# Fitting an antibody to an acyl carrier protein

How does a binder cover a surface where acidic side chains, exposed backbone groups and hydrophobic helix residues lie side by side? It has to bury the greasy parts while compensating the polar ones for the water they lose. The target here is the acyl carrier protein of Cyclobacterium xiamenense, and the binder is an antibody Fv.

Target sequence: MGLQRQPMESKFIAIIGYVLELEEQTLELSDRFDAFPEWDSMAQLTLMSELKEKFAFAIEASELRSVETLGELYRRIQAETPKY

Starting design: VH: QVQLVQSGAEVAKPGTSVKLSCKASGYTPIKYISQWVKQRPGQGLEWIGTILNSSGVAGYAQKFQGKATLTADKSSKTVYMHLSSLASEDSAVYYCARQGVRRPDYEEYWGQGTSVTVSS VL: DIVMTQSHLSMSTSLGDPVSITCKASQDIRKNLAWYQQKPGQSPRRLIYSASNRAIGVPDRFTGSGAGTDFTFTISSVQAEDLAVYYCQQYYNLALTFGGGTKLEIK

Modelled complex:
């Protein structure tokens, strides 16, 4: 039994599942973006849009492509979200 | 049925700017991407940039950074492209295209193109 | 940027004959490739996406194949209305890039 997923992490994973059109239960923070066949330029734009809308988090496409794992992106969002 | 109608031809002087529009007159997905493409006379297609209407998030080709700016008005189903500091190499036909971001709305639709002529 | 190369600027063929147009990417783009048709005086039209999937309403004679860096677009039996320039486009990464185009001419 582990700790329950935090509300912020659940929100992040829901966004990833939406963008990649994948089931949330198949996603882990240790997953690499480049392992998803669905990870293309449209997915990148959609993710940038969702992060801006839902986390007030801005990221450039080139910076987003430098992120290796879901967890790495999540931690960048946490670092820029003052009250979480 | 989606119909994309682009704004009319532009004749402009060097150093000025123009704002082109691309509007859907029928159904269009609530969230969509719109890609913009340049074609100079007798030449191939160049990708300028793509915008997601809902947030205004856009990506651009390096060549068009600072030259082109894409914006979207969600309520009017319109995407705009602003071209700044016009020069002779900006004379071209500019196309917009649009598609939804999720299944089943992946069908891509194109506007008829807008001719921009920069003359001194 | 990912460079897309179409090695032939033009190709000539006869009505009813097959023709194949190639496109090479400067890096692995998996299957994130589209083929566009532009007839004289018209807007581009996407015929193929995901390297091999026909868009809605595209005739069966148009097929696409390939993955990674080498892609092929084939018209199995050329029709008169197929006179056009054909472009590949990668959509693996931003910035999106087109190939230089291949003009199909009818002998």

All structures and binding outcomes here are computational estimates, and none has been measured. HC and LC mark the binder's heavy and light chains, each numbered sequentially. Every trial is compared with the reference, meaning the best design so far.

## The light-chain loops and the heavy-chain rim

Trial 1. What is the verdict on LC Arg30Lys with LC Asn32His?

Prediction: Beneficial. In CDR-L1, Arg30 hydrogen-bonds to the backbone of target Phe36 and Trp39, whereas Lys30 only grazes target Asp34. Position 32 moves the other way: asparagine hardly reaches the target, but histidine bonds to the backbone of target Pro37 and Trp39 and rests against Asp40. The ring plausibly repays the lost arginine contacts, though the pairing hides each mutation's share. Both enter the reference.

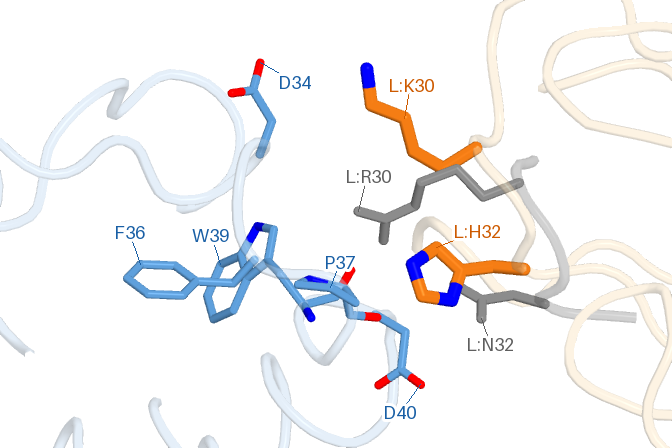
LC Arg30Lys and Asn32His beside target Asp34, Phe36, Pro37, Trp39 and Asp40, with old side chains gray, new ones orange and target residues blue. Only one of the repeated predictions is pictured each time, with dashes for its possible hydrogen bonds; a bond that most other predictions lack is treated as absent in the text.

Trial 2. Would HC Ser54Met with LC Asn93Thr be a gain or a loss for binding?

Prediction: A loss. HC Ser54, in CDR-H2, brushes target Ser49, while methionine finds no lasting partner. In CDR-L3, Thr93 keeps asparagine's contact with target Arg65 and adds a hydrogen bond to target Gln44. An unburied methionine may be the cost, but the contacts do not settle this. Neither mutation is kept.

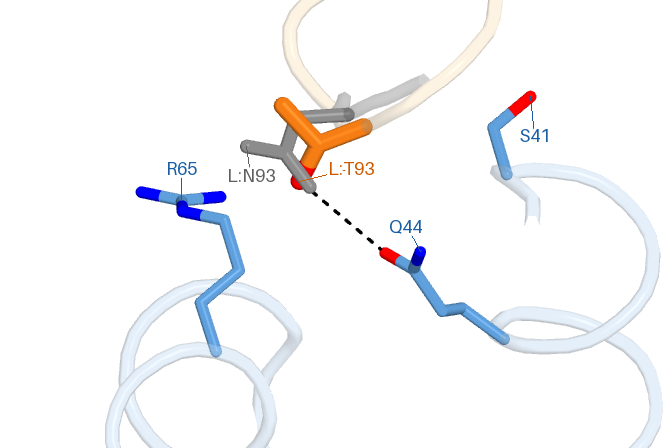
LC Asn93Thr beside target Ser41, Gln44 and Arg65.

Trial 3. Which direction does affinity move with LC Asn93Gln and LC Leu94Phe?

Prediction: Nowhere; the computed affinity stays put. LC Gln93 lies against target Arg65 as asparagine does. LC Phe94 still covers target Ser41 and Leu45, but lacks leucine's contact with Ala61 and its backbone hydrogen bond with Arg65. The extra bulk appears to buy nothing, and the reference stands.

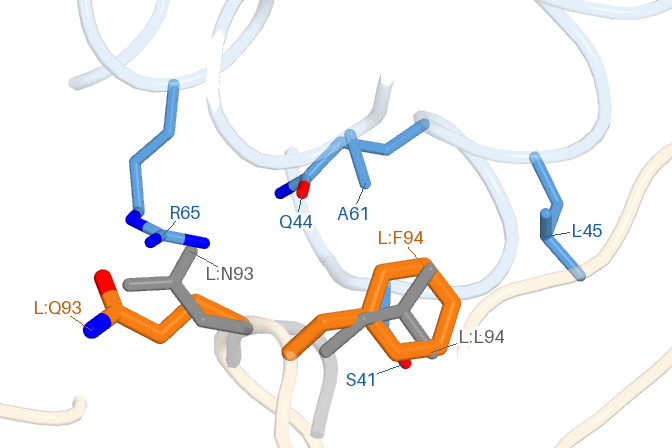
LC Asn93Gln and Leu94Phe with target Ser41, Gln44, Leu45, Ala61 and Arg65.

Trial 4. What is the verdict on LC Tyr92His?

Prediction: Beneficial. Both residues at this CDR-L3 position make the same backbone hydrogen bonds with target Ser41 and Gln44. Elsewhere, HC Leu52 gains packing against target Leu45 and Thr46, and LC Lys30 bonds to the backbone of target Asp34, although LC His32 loses its bond to target Trp39. The smaller ring may let the whole Fv settle more favorably. His92 is carried forward.

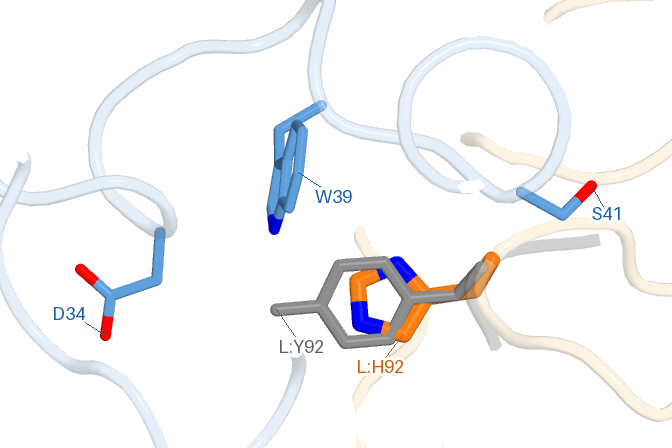
LC Tyr92His near target Asp34, Trp39 and Ser41.

## The helical face and CDR-H3

Trial 5. Would HC Val57Thr with LC Leu94Ile be a gain or a loss?

Prediction: Neither one. In CDR-H2, Thr57 retains valine's contacts with target Met48 and Ser49 and adds Leu45, while LC Ile94 reproduces leucine's contacts. LC Lys30 gains packing against target Asp34, but HC Leu52 and Ser55 lose some around target Thr46 and Ser49. The changes seem to cancel, and neither mutation is adopted.

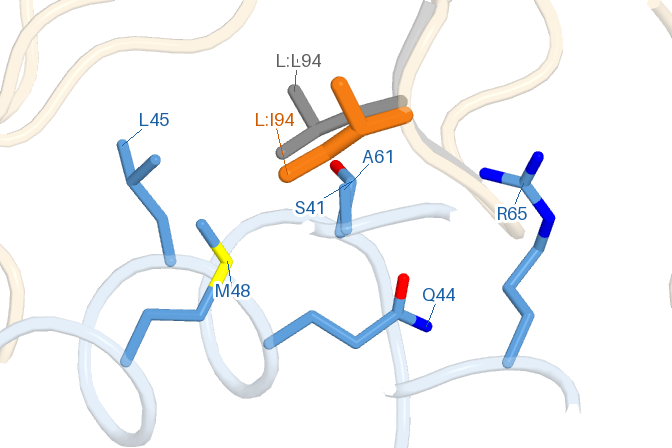
LC Leu94Ile among target Ser41, Gln44, Leu45, Met48, Ala61 and Arg65.

Trial 6. Which way does affinity move with HC Thr50Ile and HC Arg102Tyr?

Prediction: It is expected to stay level. HC Ile50 adds target Met42 to threonine's contact with Leu45. In CDR-H3, Tyr102 still packs and hydrogen-bonds with target Tyr18 but gives up arginine's contact with Glu21, and neighboring HC Arg103 loses its salt bridge to that glutamate. Added hydrophobic contact may be offset by poorer charge pairing. The reference is unchanged.

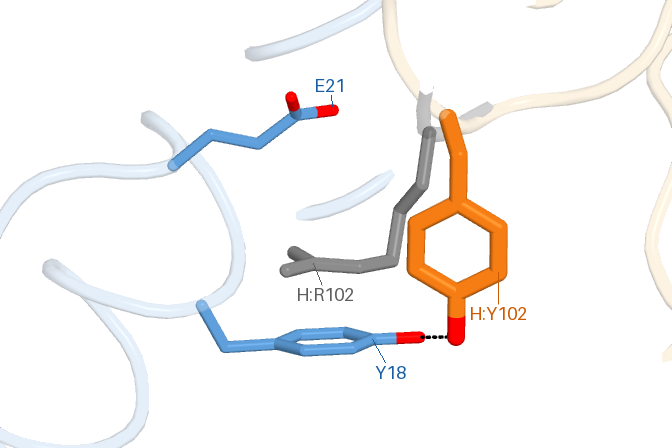
HC Arg102Tyr beside target Tyr18 and Glu21.

Trial 7. What is the verdict on HC Asp105Glu?

Prediction: Neutral. Neither acid at this CDR-H3 position holds a persistent contact with the target. One more methylene with the same charge presumably changes little, so Asp105 stays.

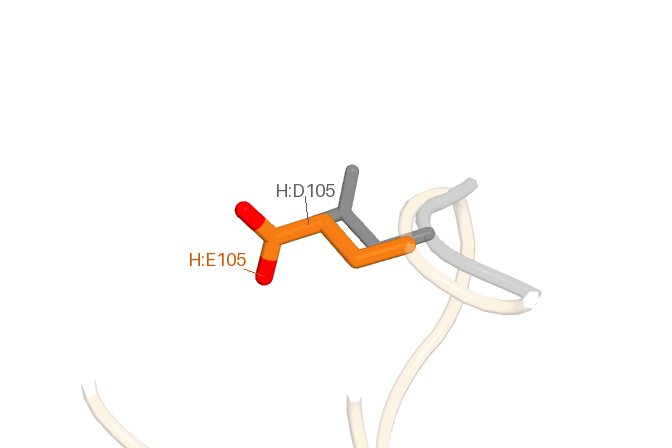
HC Asp105Glu, with no target residue near enough to draw.

## The target's acidic loop and the adjoining helix

Trial 8. Would LC Lys30Tyr with LC His92Trp be a gain or a loss?

Prediction: A large loss. LC Tyr30 merely skims target Asp34, forfeiting lysine's hydrogen bond to its backbone. LC Trp92 preserves the backbone bonds with target Ser41 and Gln44, yet HC Leu52 leaves target Leu45 and Thr46, and LC Leu94 loses its bond with target Arg65. Two bulky rings may shift how the Fv sits, though neither can be blamed separately. Both are discarded.

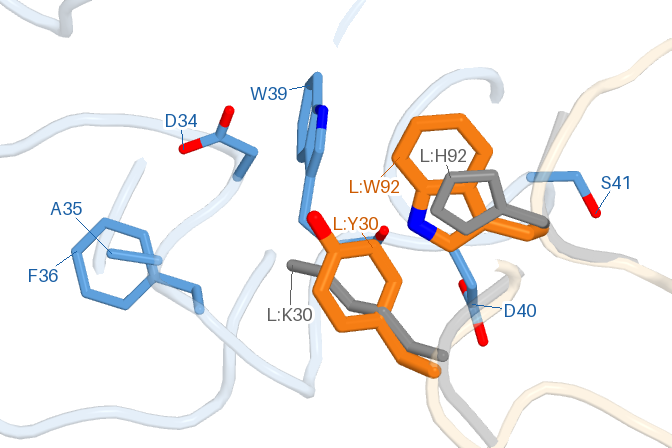
LC Lys30Tyr and His92Trp near target Asp34, Ala35, Phe36, Trp39, Asp40 and Ser41.

Trial 9. Which direction does affinity move with LC His32Glu?

Prediction: Downward, as modelled. Glutamate still lies against target Asp40, but histidine's hydrogen bond to the backbone of target Pro37 disappears. A carboxylate cannot donate to a backbone carbonyl, and here it also sits beside another negative charge. Both effects probably contribute, and His32 remains.

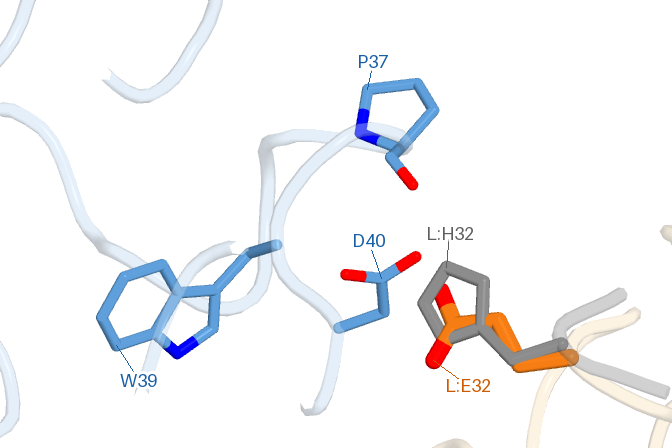
LC His32Glu beside target Pro37, Trp39 and Asp40.

Trial 10. What is the verdict on HC Gly100Ala with LC Asn93Ser?

Prediction: Detrimental. In the current reference, LC Asn93 hydrogen-bonds to target Gln44 and leans on Arg65, whereas the shorter serine scarcely reaches either. HC position 100 only grazes target Met42 in both forms, but HC Tyr106 loses its hydrogen bond to target Glu21. Lost reach in CDR-L3 or a disturbed CDR-H3 could be responsible. Neither mutation is retained.

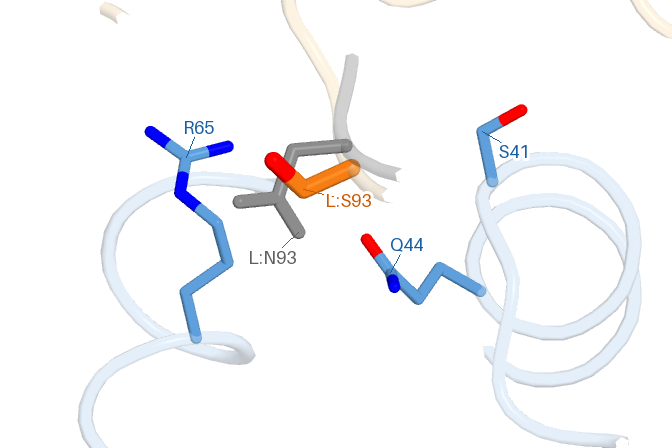
LC Asn93Ser with target Ser41, Gln44 and Arg65.

Trial 11. Would LC Asn93Thr alone be a gain or a loss?

Prediction: Neither one. Threonine keeps the packing against target Arg65 without the hydrogen bond to Gln44, so that bond looks dispensable. This points toward HC Ser54Met as the liability in trial 2, although the reference has changed since then. Asn93 stays.

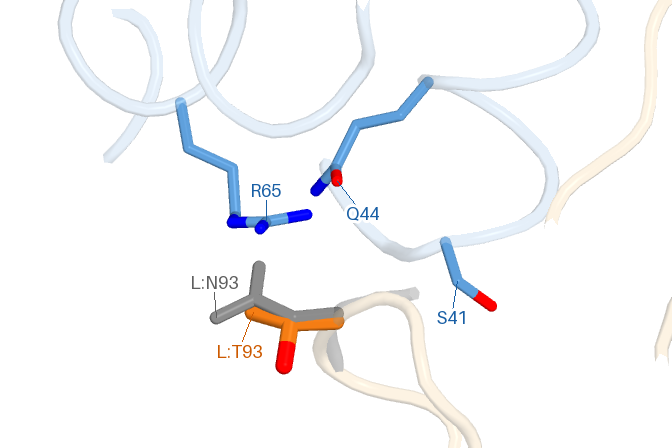
LC Asn93Thr near target Ser41, Gln44 and Arg65.

Trial 12. Which way does affinity move with LC Leu94Ile and LC Leu96Val?

Prediction: Upward, as computed. LC Ile94 still covers target Leu45 and Ala61, shifts its other packing from Ser41 to Gln44, and trades a backbone hydrogen bond with Arg65 for bonds with Ser41 and Gln44. Some backbone bonding to target Ser41 also passes from LC Tyr91 and His92 to Asn93. LC position 96 has only glancing contact with Ser41 either way. Since Leu94Ile brings no net gain in trial 5, the smaller Val96 may permit this rearrangement, or HC Thr57 may mask a benefit there. Both LC mutations join the reference.

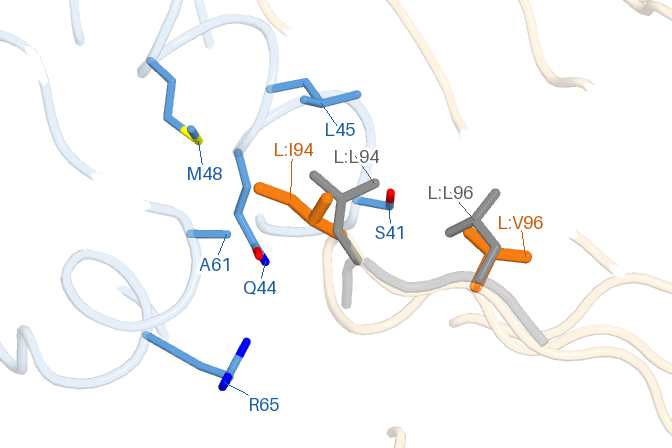
LC Leu94Ile and Leu96Val with target Ser41, Gln44, Leu45, Met48, Ala61 and Arg65.

## The central helix and its charged flanks

Trial 13. What is the verdict on HC Gly59Gln with HC Val101Leu?

Prediction: Detrimental. In CDR-H2, Gly59 brushes target Leu45, and glutamine adds only faint contacts with Met48 and Ala61. In CDR-H3, Leu101 meets target Met42 as valine does. Meanwhile LC Ile94 loses its hold on target Leu45, suggesting that added bulk disturbs existing packing. The pair is dropped.

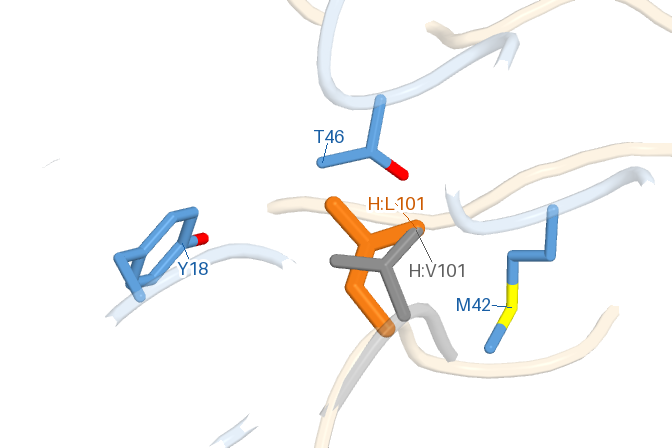
HC Val101Leu beside target Tyr18, Met42 and Thr46.

Trial 14. Would HC Leu52Gln with LC His92Gln be a gain or a loss?

Prediction: Neither one. HC Gln52 exchanges leucine's contact with target Thr46 for Leu45 and adds a hydrogen bond to Ser49, which both residues pack against. LC Gln92 maintains the backbone bond with target Gln44. Both positions seem to tolerate an amide, at least together, but the reference holds.

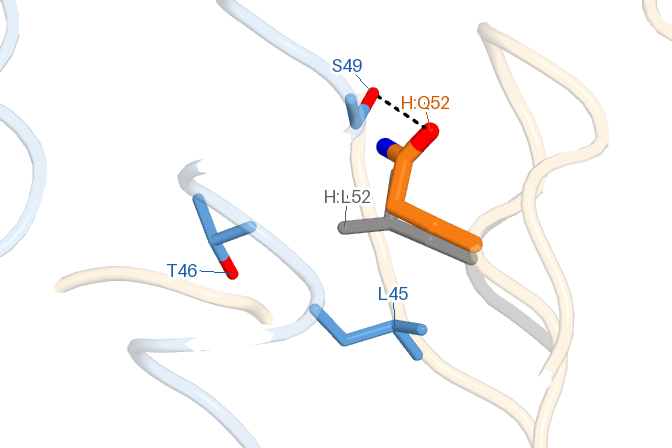
HC Leu52Gln beside target Leu45, Thr46 and Ser49.

Trial 15. Which direction does affinity move with HC Lys31Arg and LC Ile94Leu?

Prediction: It is expected to fall. In CDR-H1, Lys31 forms salt bridges with target Glu50 and Glu53, while arginine pairs only with Glu50. LC Leu94 restores the earlier backbone bonding to target Ser41 and Arg65 even with Val96 present, so the arrangement from trial 12 probably needs isoleucine. Either mutation could explain the decline, and neither is kept.

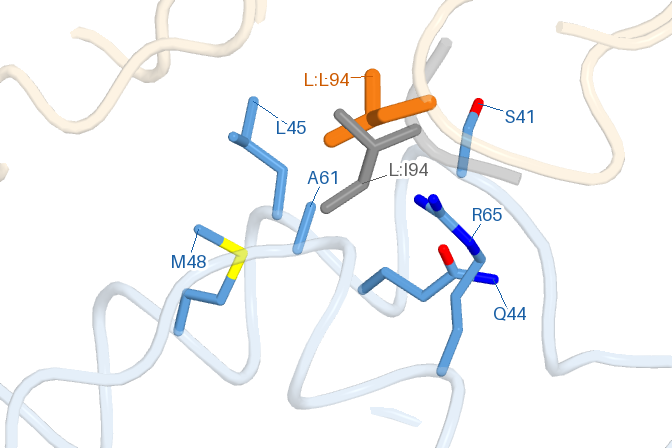
LC Ile94Leu among target Ser41, Gln44, Leu45, Met48, Ala61 and Arg65.

Trial 16. What is the verdict on HC Tyr106Arg?

Prediction: Neutral. Arginine at this CDR-H3 position preserves the packing against target Met42 and replaces tyrosine's hydrogen bond to target Glu21 with a salt bridge. HC Arg102 also gains a bridge to Glu21. The cost of desolvating and crowding positive charges may cancel the attraction. Tyr106 remains.

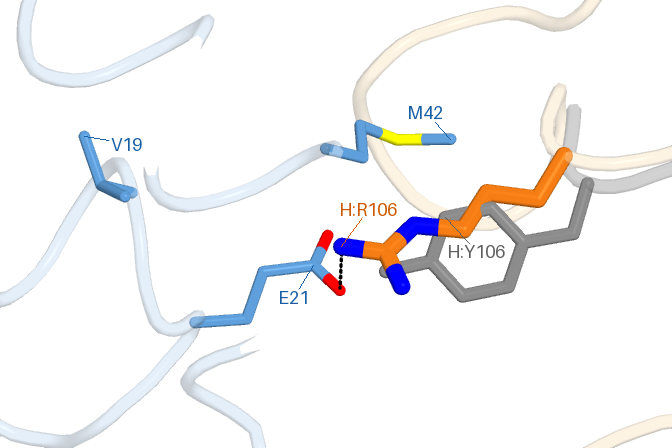
HC Tyr106Arg near target Val19, Glu21 and Met42.

## What this target wants

The best design overall comes from trial 12. It carries LC Arg30Lys, Asn32His, Tyr92His, Leu94Ile and Leu96Val with an unchanged HC. It is predicted to bind far better than the start, through a confidently modelled interface.

Final design: VH: QVQLVQSGAEVAKPGTSVKLSCKASGYTPIKYISQWVKQRPGQGLEWIGTILNSSGVAGYAQKFQGKATLTADKSSKTVYMHLSSLASEDSAVYYCARQGVRRPDYEEYWGQGTSVTVSS VL: DIVMTQSHLSMSTSLGDPVSITCKASQDIKKHLAWYQQKPGQSPRRLIYSASNRAIGVPDRFTGSGAGTDFTFTISSVQAEDLAVYYCQQYHNIAVTFGGGTKLEIK

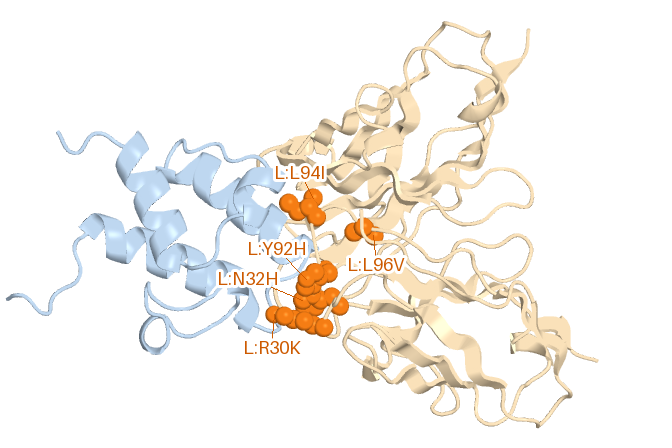
The whole final complex, with the target pale blue, the binder pale orange and side chains that differ from the start as orange spheres.

Along the target's acidic loop, the predictions favor hydrogen-bond donors: LC Lys30 for the backbone of target Asp34, and LC His32 for that of Pro37. In CDR-L3 they favor side chains that suit close backbone bonding with target Ser41 and Gln44. That means histidine over tyrosine at LC 92, enough reach at LC 93 to meet target Arg65, and LC Ile94, accompanied by Val96, against target Leu45 and Ala61.

The modelled HC covers the helix from target Met42 to Ser49 with modest, largely aliphatic side chains at positions 33, 50, 52, 57 and 101. On the flanks, the favored design uses positive charge, pairing HC Lys31 with target Glu50 and Glu53, and HC Arg103 with target Glu21, where a further arginine adds no predicted benefit.

The predictions argue against an acid at LC 32 and, most strongly, against large aromatics at LC 30 and 92 together. More tentatively, because the evidence comes from paired mutations, they discourage enlarging HC Ser54, Gly59 or Gly100 with side chains that find no firm partner.